A helical minibinder against an actinomycete PaaI family thioesterase

The target is a PaaI family thioesterase from Actinomycetota, possibly a single domain of the protein.

Target sequence: MRCAISSTAGSARRPANRPARAWPDSIAVVDELLDKAKQLAYTDKLGITMEEATKERVVASMPVEGNTQPDGFLHGGATMSLIESLASIGAALVAGWPERVVMGQQQTCNFISTATSGRVRGVATPVHTGRTTHVWDVDVTSVETGKRIAAGRVTLAVRERRA

Starting binder, 67 residues: GRPMTPAEQQLEALKREAAREIDERAERLDNDPDGGSPEATSRFIVTMWNLLSAANRVQAEIDKENQ

Here is the predicted structure of the unmutated complex.
């Protein structure tokens, strides 16, 4: 995904007088990406909307509605899933996805305040970006009130992609 | 065949927009020395992620309608 999106994405057919990079048809690239994105359907169920994605900072938001526990509060598991997702994206950007992949190994999360409506926003920042291990901090706040919802730390393993 | 449903029309529009974003990124990288900046790259990643996520959700709707 990162190579197709960032530096080598671009499936536009180019005139012969352009640099010698071969670009697949852009529609074909989109179809390939959508086929792979079916494997990430869980984040789509949460309603995560990406807002920033750099090696230094990953930001996304998620609705409370549709992600509540029986008492009407944002489900802690949904919050943890947002935290893991943002840390994983940041780690992948730094590690060099798709040649390398990242897998979550451990996550700690402290839930500070509840949320009953609106959206929450997570901000992931790196603590350690080693060759085989990353640690990322993620702060989750209510978009509506600005209050801290949760604070998490994620440890991720970096592996070479097989195939 | 039958005419495209609103969801099918929306999916096609999202795919075309994503393809247009890829074409514009490639053009910007070739023509603008700052087109590869971290900020520009982030905007491209964000835009593509959100377009593909929206398309995936619409595809799931289409799949339910066809059951």
């Amino acid at each position: 995904m990162r190579c197709a999106i960032s530096s080598t994405a671009g499936s536009a057919r180019r005139p012969a007088n352009r640099p010698a990079r071969a670009w697949p048809d852009s529609i074909a690239v989109v179809d390939e990406l959508l086929d792979k994105a079916k494997q990430l359907a869980y984040t789509d169920k949460l309603g995560i909307t990406m807002e920033e994605a750099t090696k230094e900072r990953v930001v996304a938001s998620m609705p409370v509605e549709g992600n509540t526990q029986p008492d009407g509060f944002l489900h802690g598991g949904a919050t943890m899933s947002l935290i893991e997702s943002l840390a994983s994206i940041g780690a992948a950007l730094v590690a060099g996805w798709p040649e390398r992949v990242v897998m979550g190994q451990q996550q700690t999360c402290n839930f500070i305040s509840t949320a009953t409506s609106g959206r929450v926003r997570g901000v992931a920042t790196p603590v350690h970006t080693g060759r085989t291990t990353h640690v990322w901090d993620v702060d989750v706040t209510s978009v509506e009130t600005g209050k801290r919802i949760a604070a998490g730390r994620v440890t991720l393993a970096v592996r070479e992609r097989r195939a | 065949g039958r005419p495209m449903t609103p969801a099918e029309q929306q999916l096609e529009a999202l795919k075309r927009e994503a393809a247009r974003e890829i074409d514009e990124r490639a053009e910007r990288l070739d023509n603008d020395p700052d087109g590869g900046s971290p900020e520009a790259t982030s905007r491209f990643i964000v835009t593509m992620w959100n377009l593909l996520s929206a398309a995936n959700r619409v595809q799931a709707e289409i799949d339910k309608e066809n059951q």

The site combines a largely hydrophobic helical surface (target S26 to L34), the acidic target D44, and a strand (target M50 to A53). The binder's first helix lies against the helical surface, and its second reaches all three. All structures and binding effects are computed by a model, and none is measured. Each candidate carries mutations made on the baseline, the best design so far, and is compared with it.

Candidate 1. The mutations are S to K at position 42 and M to Y at position 48, both in the second helix. S42 hydrogen-bonds to the backbone of target A53, and M48 packs on target I5. The predicted effect is strongly negative, and the baseline stands. The model finds no reliable placement for the binder. Lysine may be too long to replace the serine's short-range bond, or tyrosine too bulky.

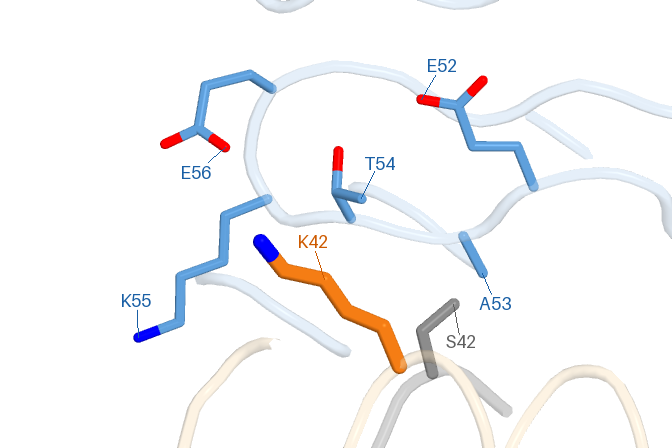
S to K at binder position 42 near target E52, A53 and T54, with the old side chain gray, the new one orange and target residues blue. Here and below, any dashes link polar atoms that lie close in one sampled model; the discussion ignores those that don't recur across predictions.

Candidate 2. In the first helix, R changes to K at position 25 and D to E at position 30. R25 grazes target I5, while D30 has no stable partner. The pair is predicted to be neutral and is not kept. The binder shifts, K25 makes no lasting contact, and E30 brushes target A22. Both mutations preserve charge at peripheral positions, which probably explains the tolerance.

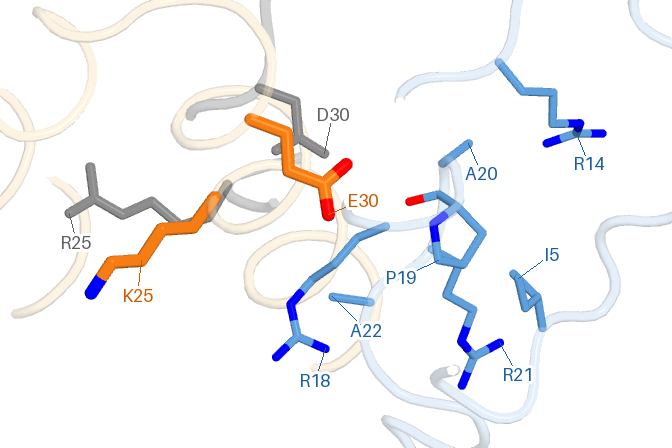
D to E at position 30 and R to K at position 25, with target I5, R14 and A22.

Candidate 3. R becomes M at position 16, where the first helix lightly touches target I27, and D becomes T at the unengaged position 30. Predicted binding is essentially unchanged, so the baseline remains. M16 packs on target I27 and T30 finds no partner. One added hydrophobic contact at the rim seems to count for little.

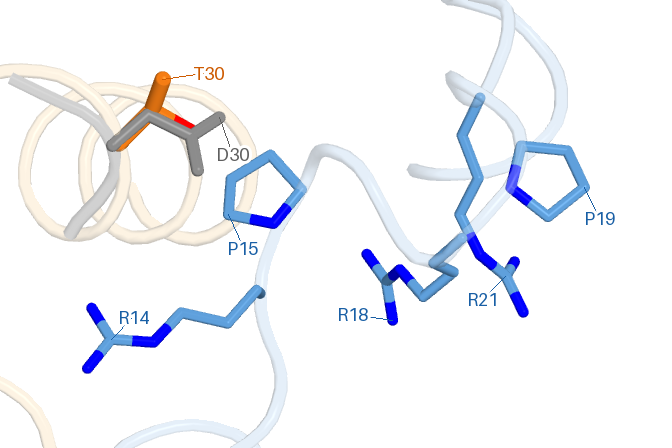
D to T at position 30, with target R14, P15 and R18.

Candidate 4. This candidate has M to I at position 48 and N to I at position 50. M48 rests on target I5, and N50 both packs on target M50 and hydrogen-bonds to its backbone. The mutations are predicted to be deleterious and are dropped. No dependable binding arrangement emerges. Isoleucine cannot make the asparagine's hydrogen bond, a plausible cause, though position 48 may contribute.

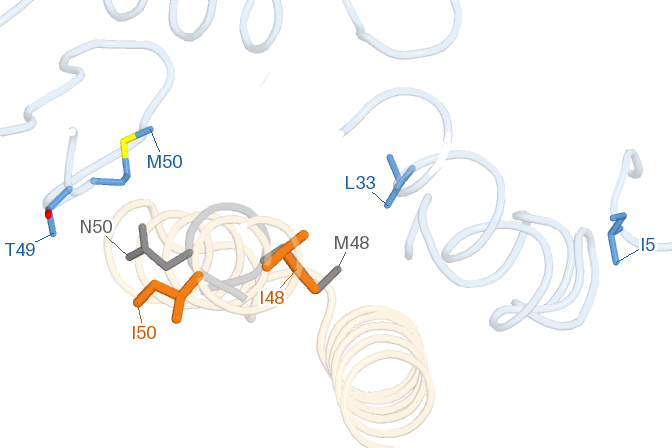
N to I at position 50 and M to I at position 48, with target I5 and M50.

Candidate 5. Two first-helix residues grow: A to F at position 19 and A to L at position 26. A19 sits against target S26 and I27, and A26 has no regular contact. The predicted effect is negligible, and neither is retained. F19 packs on target S26 and V30, and L26 on target R14. The binder moves, losing contacts that include its D23 hydrogen bond to target S26, so gains and losses may cancel.

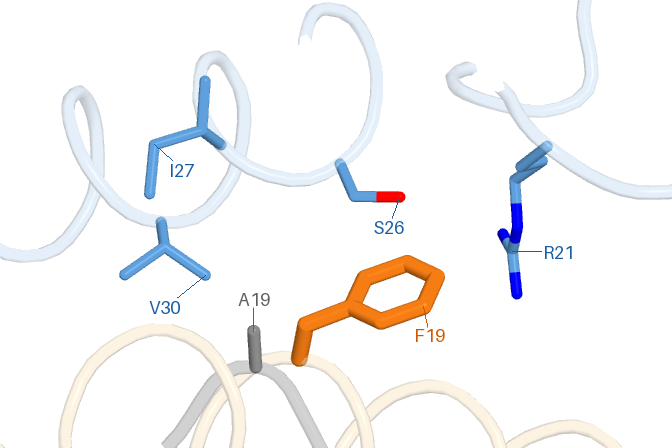
A to F at position 19, with target S26, I27 and V30.

Candidate 6. I changes to L at position 22, which packs on target S26 and V29, and R to Y at position 57, which skims target D44. The predicted effect is negative, leaving the baseline in place. L22 keeps only target V29, and Y57 has no persistent contact. Leucine's different branching may fit less well, and removing a positive charge near target D44 could also matter.

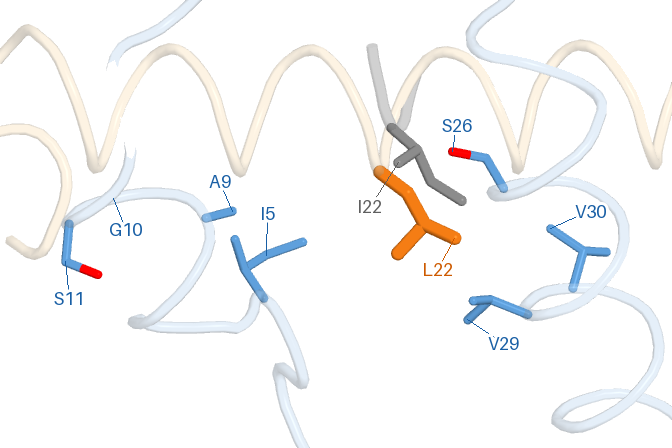
I to L at position 22, with target S26, V29 and V30.

Candidate 7. The mutations are D to M at position 30 and R to I at position 57. D30 lacks a partner, and R57 only just reaches target D44. Together they are predicted to be strongly beneficial, and this becomes the baseline. I57 packs on target L40, while M30 grazes target R18. Binder A60 also gains target L40, and binder W49 gains target T43. Hydrophobic packing around target L40 is a likely explanation, although neither mutation is tested alone.

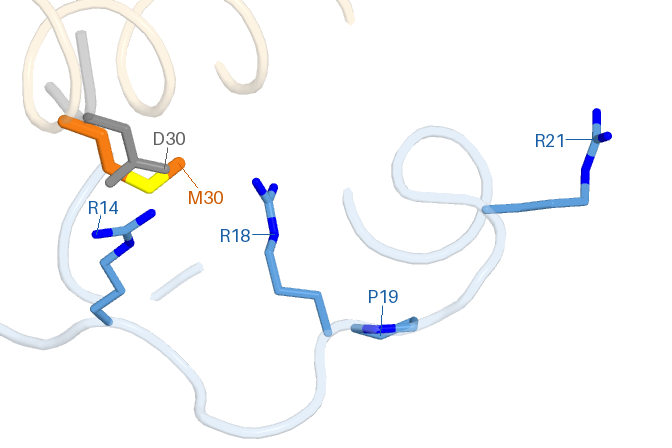
D to M at position 30, with target R14, R18 and P19.

Candidate 8. K becomes R at position 15, and A becomes F at position 19. K15 forms a salt bridge with target D31 and packs on target V30 and L34, while A19 contacts target S26 and I27. The prediction is strongly deleterious, and both are discarded. R15 keeps the salt bridge but loses target V30, and F19 keeps alanine's partners. The second helix loses contacts with target L34, L40 and T43. F19 is tolerated in candidate 5, so arginine or the combination may be responsible.

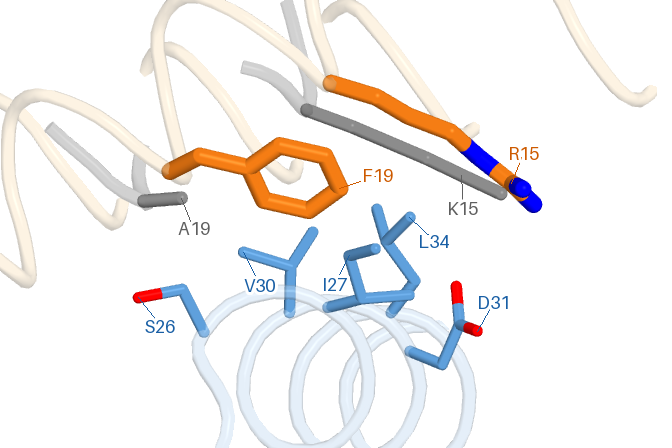
K to R at position 15 and A to F at position 19, with target S26, I27, D31 and L34.

Candidate 9. Here D changes to H at position 23, and A to Y at position 26. D23 hydrogen-bonds to target S26, whereas binder A26 is unengaged. The predicted effect is negative, so the baseline holds. H23 merely brushes target S26, and Y26 packs on target W23. The second helix gains contacts with target A37 but loses target T43. The new packing apparently fails to offset this loss and the missing hydrogen bond.

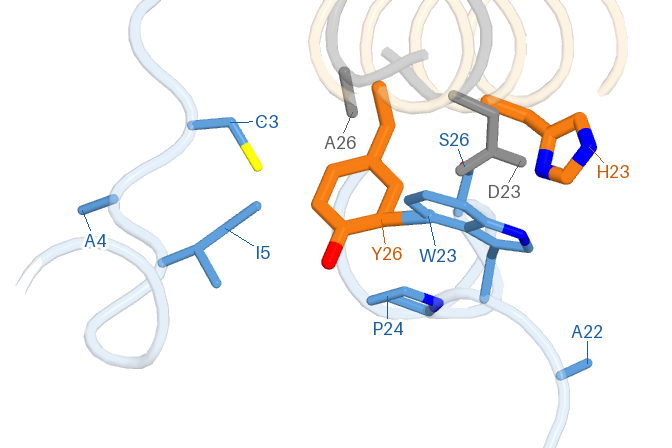
A to Y at position 26 and D to H at position 23, with target W23 and S26.

Candidate 10. A changes to S at position 19, against target S26 and I27, and M to I at position 30, which lightly touches target R18. The pair is predicted to be deleterious and is set aside. S19 adds a hydrogen bond to target S26, and I30 grazes target P15. However, the binder shifts, parting its W49 from target T43 and its A60 from target L40. That packing may be worth more than the added bond.

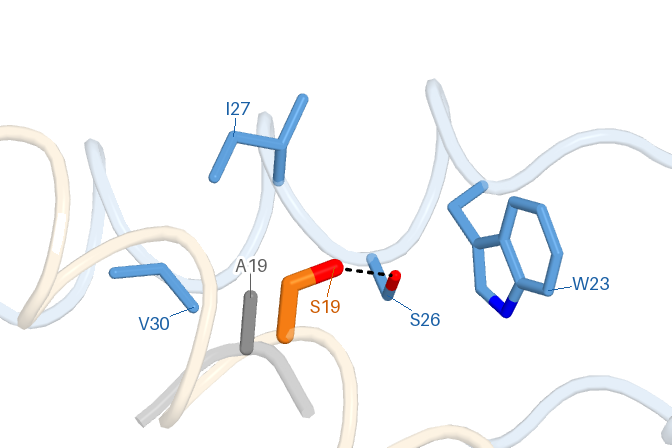
A to S at position 19, with target S26, I27 and V30.

Candidate 11. The mutations are I to T at position 22 and F to Y at position 44. In this baseline, I22 packs on target I5, S26 and V29, and F44 on target A4 and I5. A large negative effect is predicted, and neither is kept. The binder moves, T22 retains only target S26, and Y44 contacts target I5 and A9. Threonine is probably too small and polar for this hydrophobic patch, though tyrosine may share responsibility.

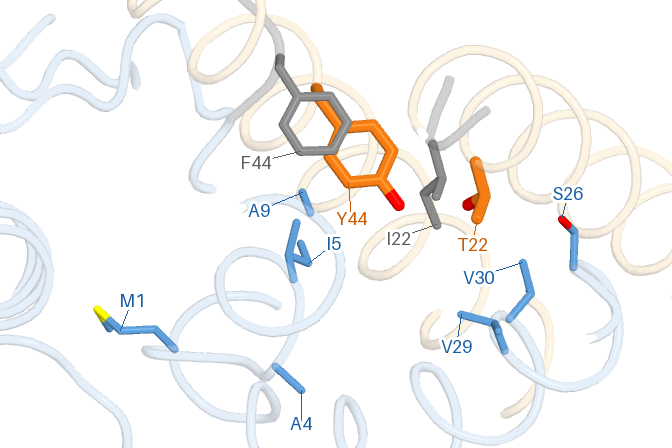
I to T at position 22 and F to Y at position 44, with target I5, A9, S26 and V29.

Candidate 12. G becomes T at position 36, a loop residue without stable target contact, and N becomes L at position 50, which bonds to the backbone of target M50. This candidate is predicted to be strongly deleterious and is not adopted. The binder cannot be placed with confidence. As in candidate 4, a hydrophobic residue removes the asparagine's hydrogen bond. Replacing glycine could also strain the loop.

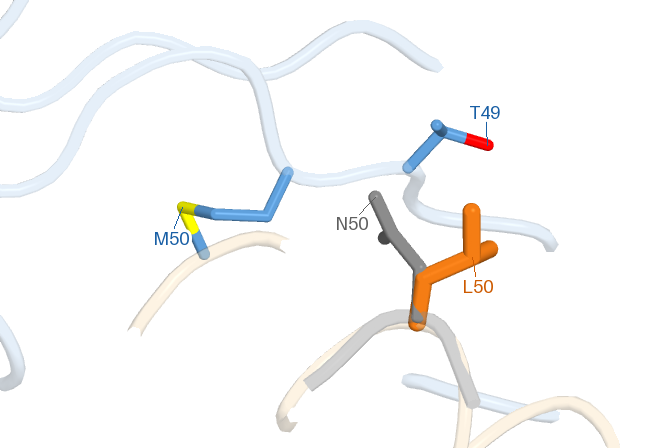
N to L at position 50, overlaid on the baseline's pose, with target T49 and M50.

Candidate 13. In the second helix, W changes to F at position 49 and N to R at position 56. W49 packs on target T43, M50 and I89, and N56 hydrogen-bonds to target D44. The predicted effect is positive, making this the new baseline. F49 keeps target T43 and M50 and trades target I89 for M1, while R56 forms a salt bridge with target D44. Charge pairing may drive the gain, but the smaller ring could also fit better.

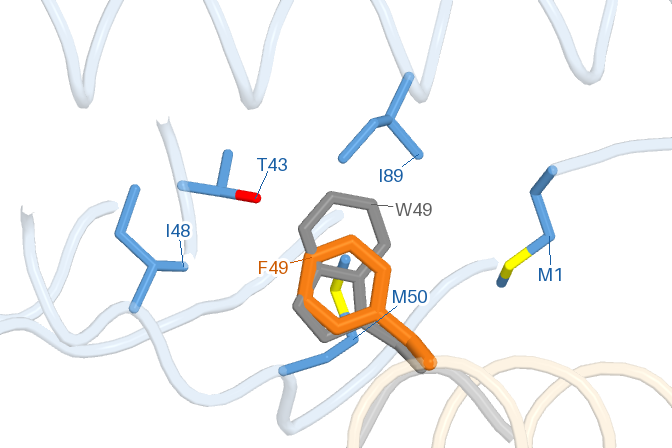
W to F at position 49, with target M1, T43, M50 and I89.

Candidate 14. The same sites change again, F to A at position 49 and R to G at position 56. F49 rests on target M1, T43 and M50, and R56 pairs with target D44. The result is predicted to be strongly deleterious, so F49 and R56 stay. No credible placement is found. Losing both aromatic packing and the salt bridge is the likely cause, and glycine may also destabilize the helix.

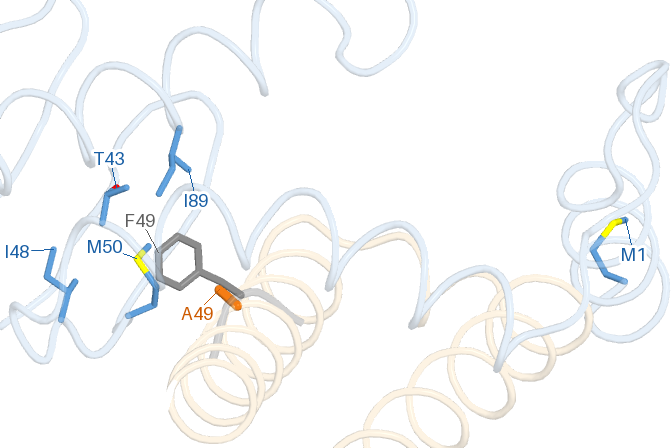
F to A at position 49, with target M1, T43 and M50.

Candidate 15. A changes to L at position 18, which packs on target V30, and R to E at position 25, which skims target T8 and A9. The mutations are predicted to be neutral and are not carried forward. L18 still meets target V30, and E25 has no lasting partner. The binder shifts and its second helix adds contacts with target A37, L40 and I48. These contacts do not explain the unchanged outcome.

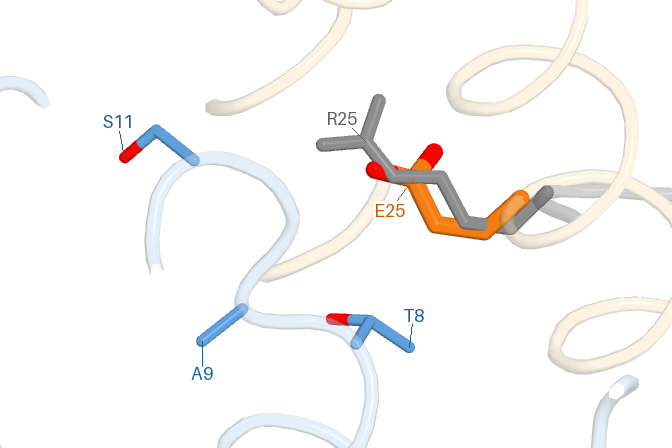
R to E at position 25, with target T8, A9 and S11.

Candidate 16. A to I at position 18, against target V30, accompanies R to E at position 25, at the edge of target T8 and A9. Little change is predicted, and the baseline remains. I18 packs on target V30 and E25 on target I5. Elsewhere, contacts with target M1, L40 and I48 are gained, while binder I22 loses target V29 and binder L52 loses target L34. Both mutated positions appear permissive.

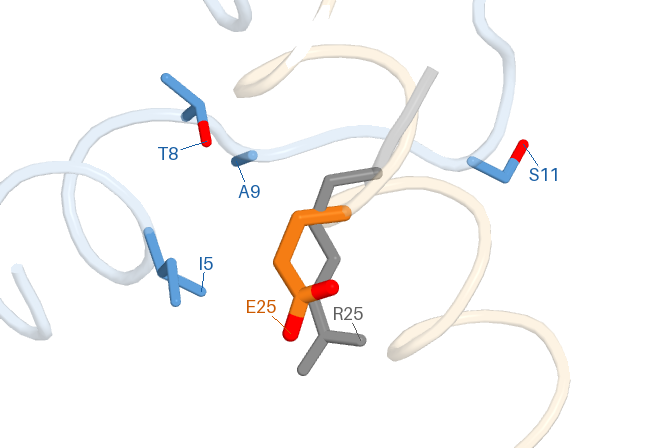
R to E at position 25, with target I5, T8 and A9.

Candidate 17. K becomes M at position 15, and N becomes D at position 50. K15 pairs with target D31 and packs on target V30 and L34, while N50 bonds to the backbone of target M50. The predicted effect is strongly negative, and the baseline is kept. The model cannot settle on a bound position. Methionine cannot form the salt bridge, and aspartate lacks asparagine's hydrogen-bond donor, so either could be responsible.

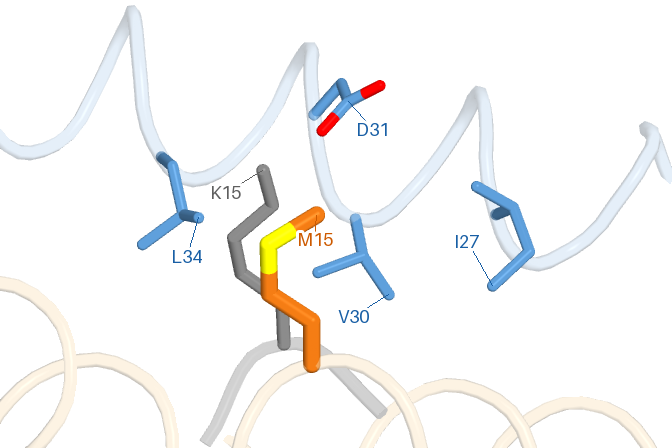
K to M at position 15, with target V30, D31 and L34.

The best design is candidate 13, which differs from the start by D to M at position 30, W to F at position 49, N to R at position 56 and R to I at position 57. Its interface is modelled with confidence, and its predicted binding is far better than the start's.

Final binder: GRPMTPAEQQLEALKREAAREIDERAERLMNDPDGGSPEATSRFIVTMFNLLSAARIVQAEIDKENQ

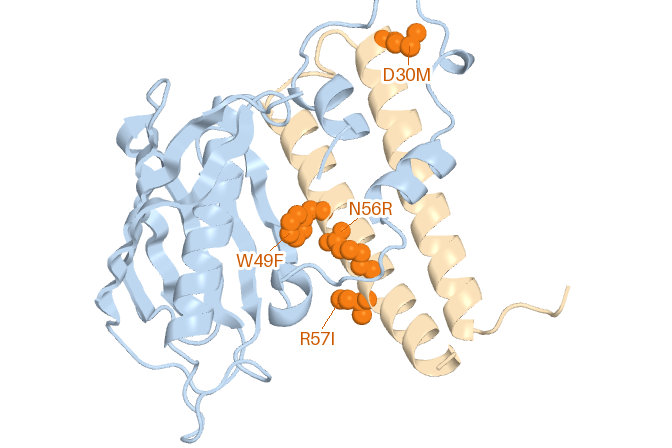
The final complex, with the target pale blue, the binder pale orange and side chains that differ from the start as orange spheres.

The predictions favor hydrophobic packing held between a few polar anchors, although paired mutations leave individual contributions uncertain. On the first helix, they favor K15 against target D31, I22 on target S26 and V29, and D23 bonded to target S26. On the second, they favor S42 and N50 bonded to the target strand's backbone, an aromatic residue at position 49 over target T43 and M50, and R56 paired with target D44. Binder V46 packs along the strand, and binder L52 and A55 cover target L34. Hydrophobic residues at positions 30 and 57 are favored together: in the final model M30 packs on target R14 and I57 on target D44, with binder A60 on target L40.

Binder positions 16, 18 and 25 tolerate the substitutions tried. The predictions argue against replacing K15, I22 or N50, even conservatively, against stripping the side chains from positions 49 and 56, and against adding rim contacts at the expense of packing on target L40 and T43.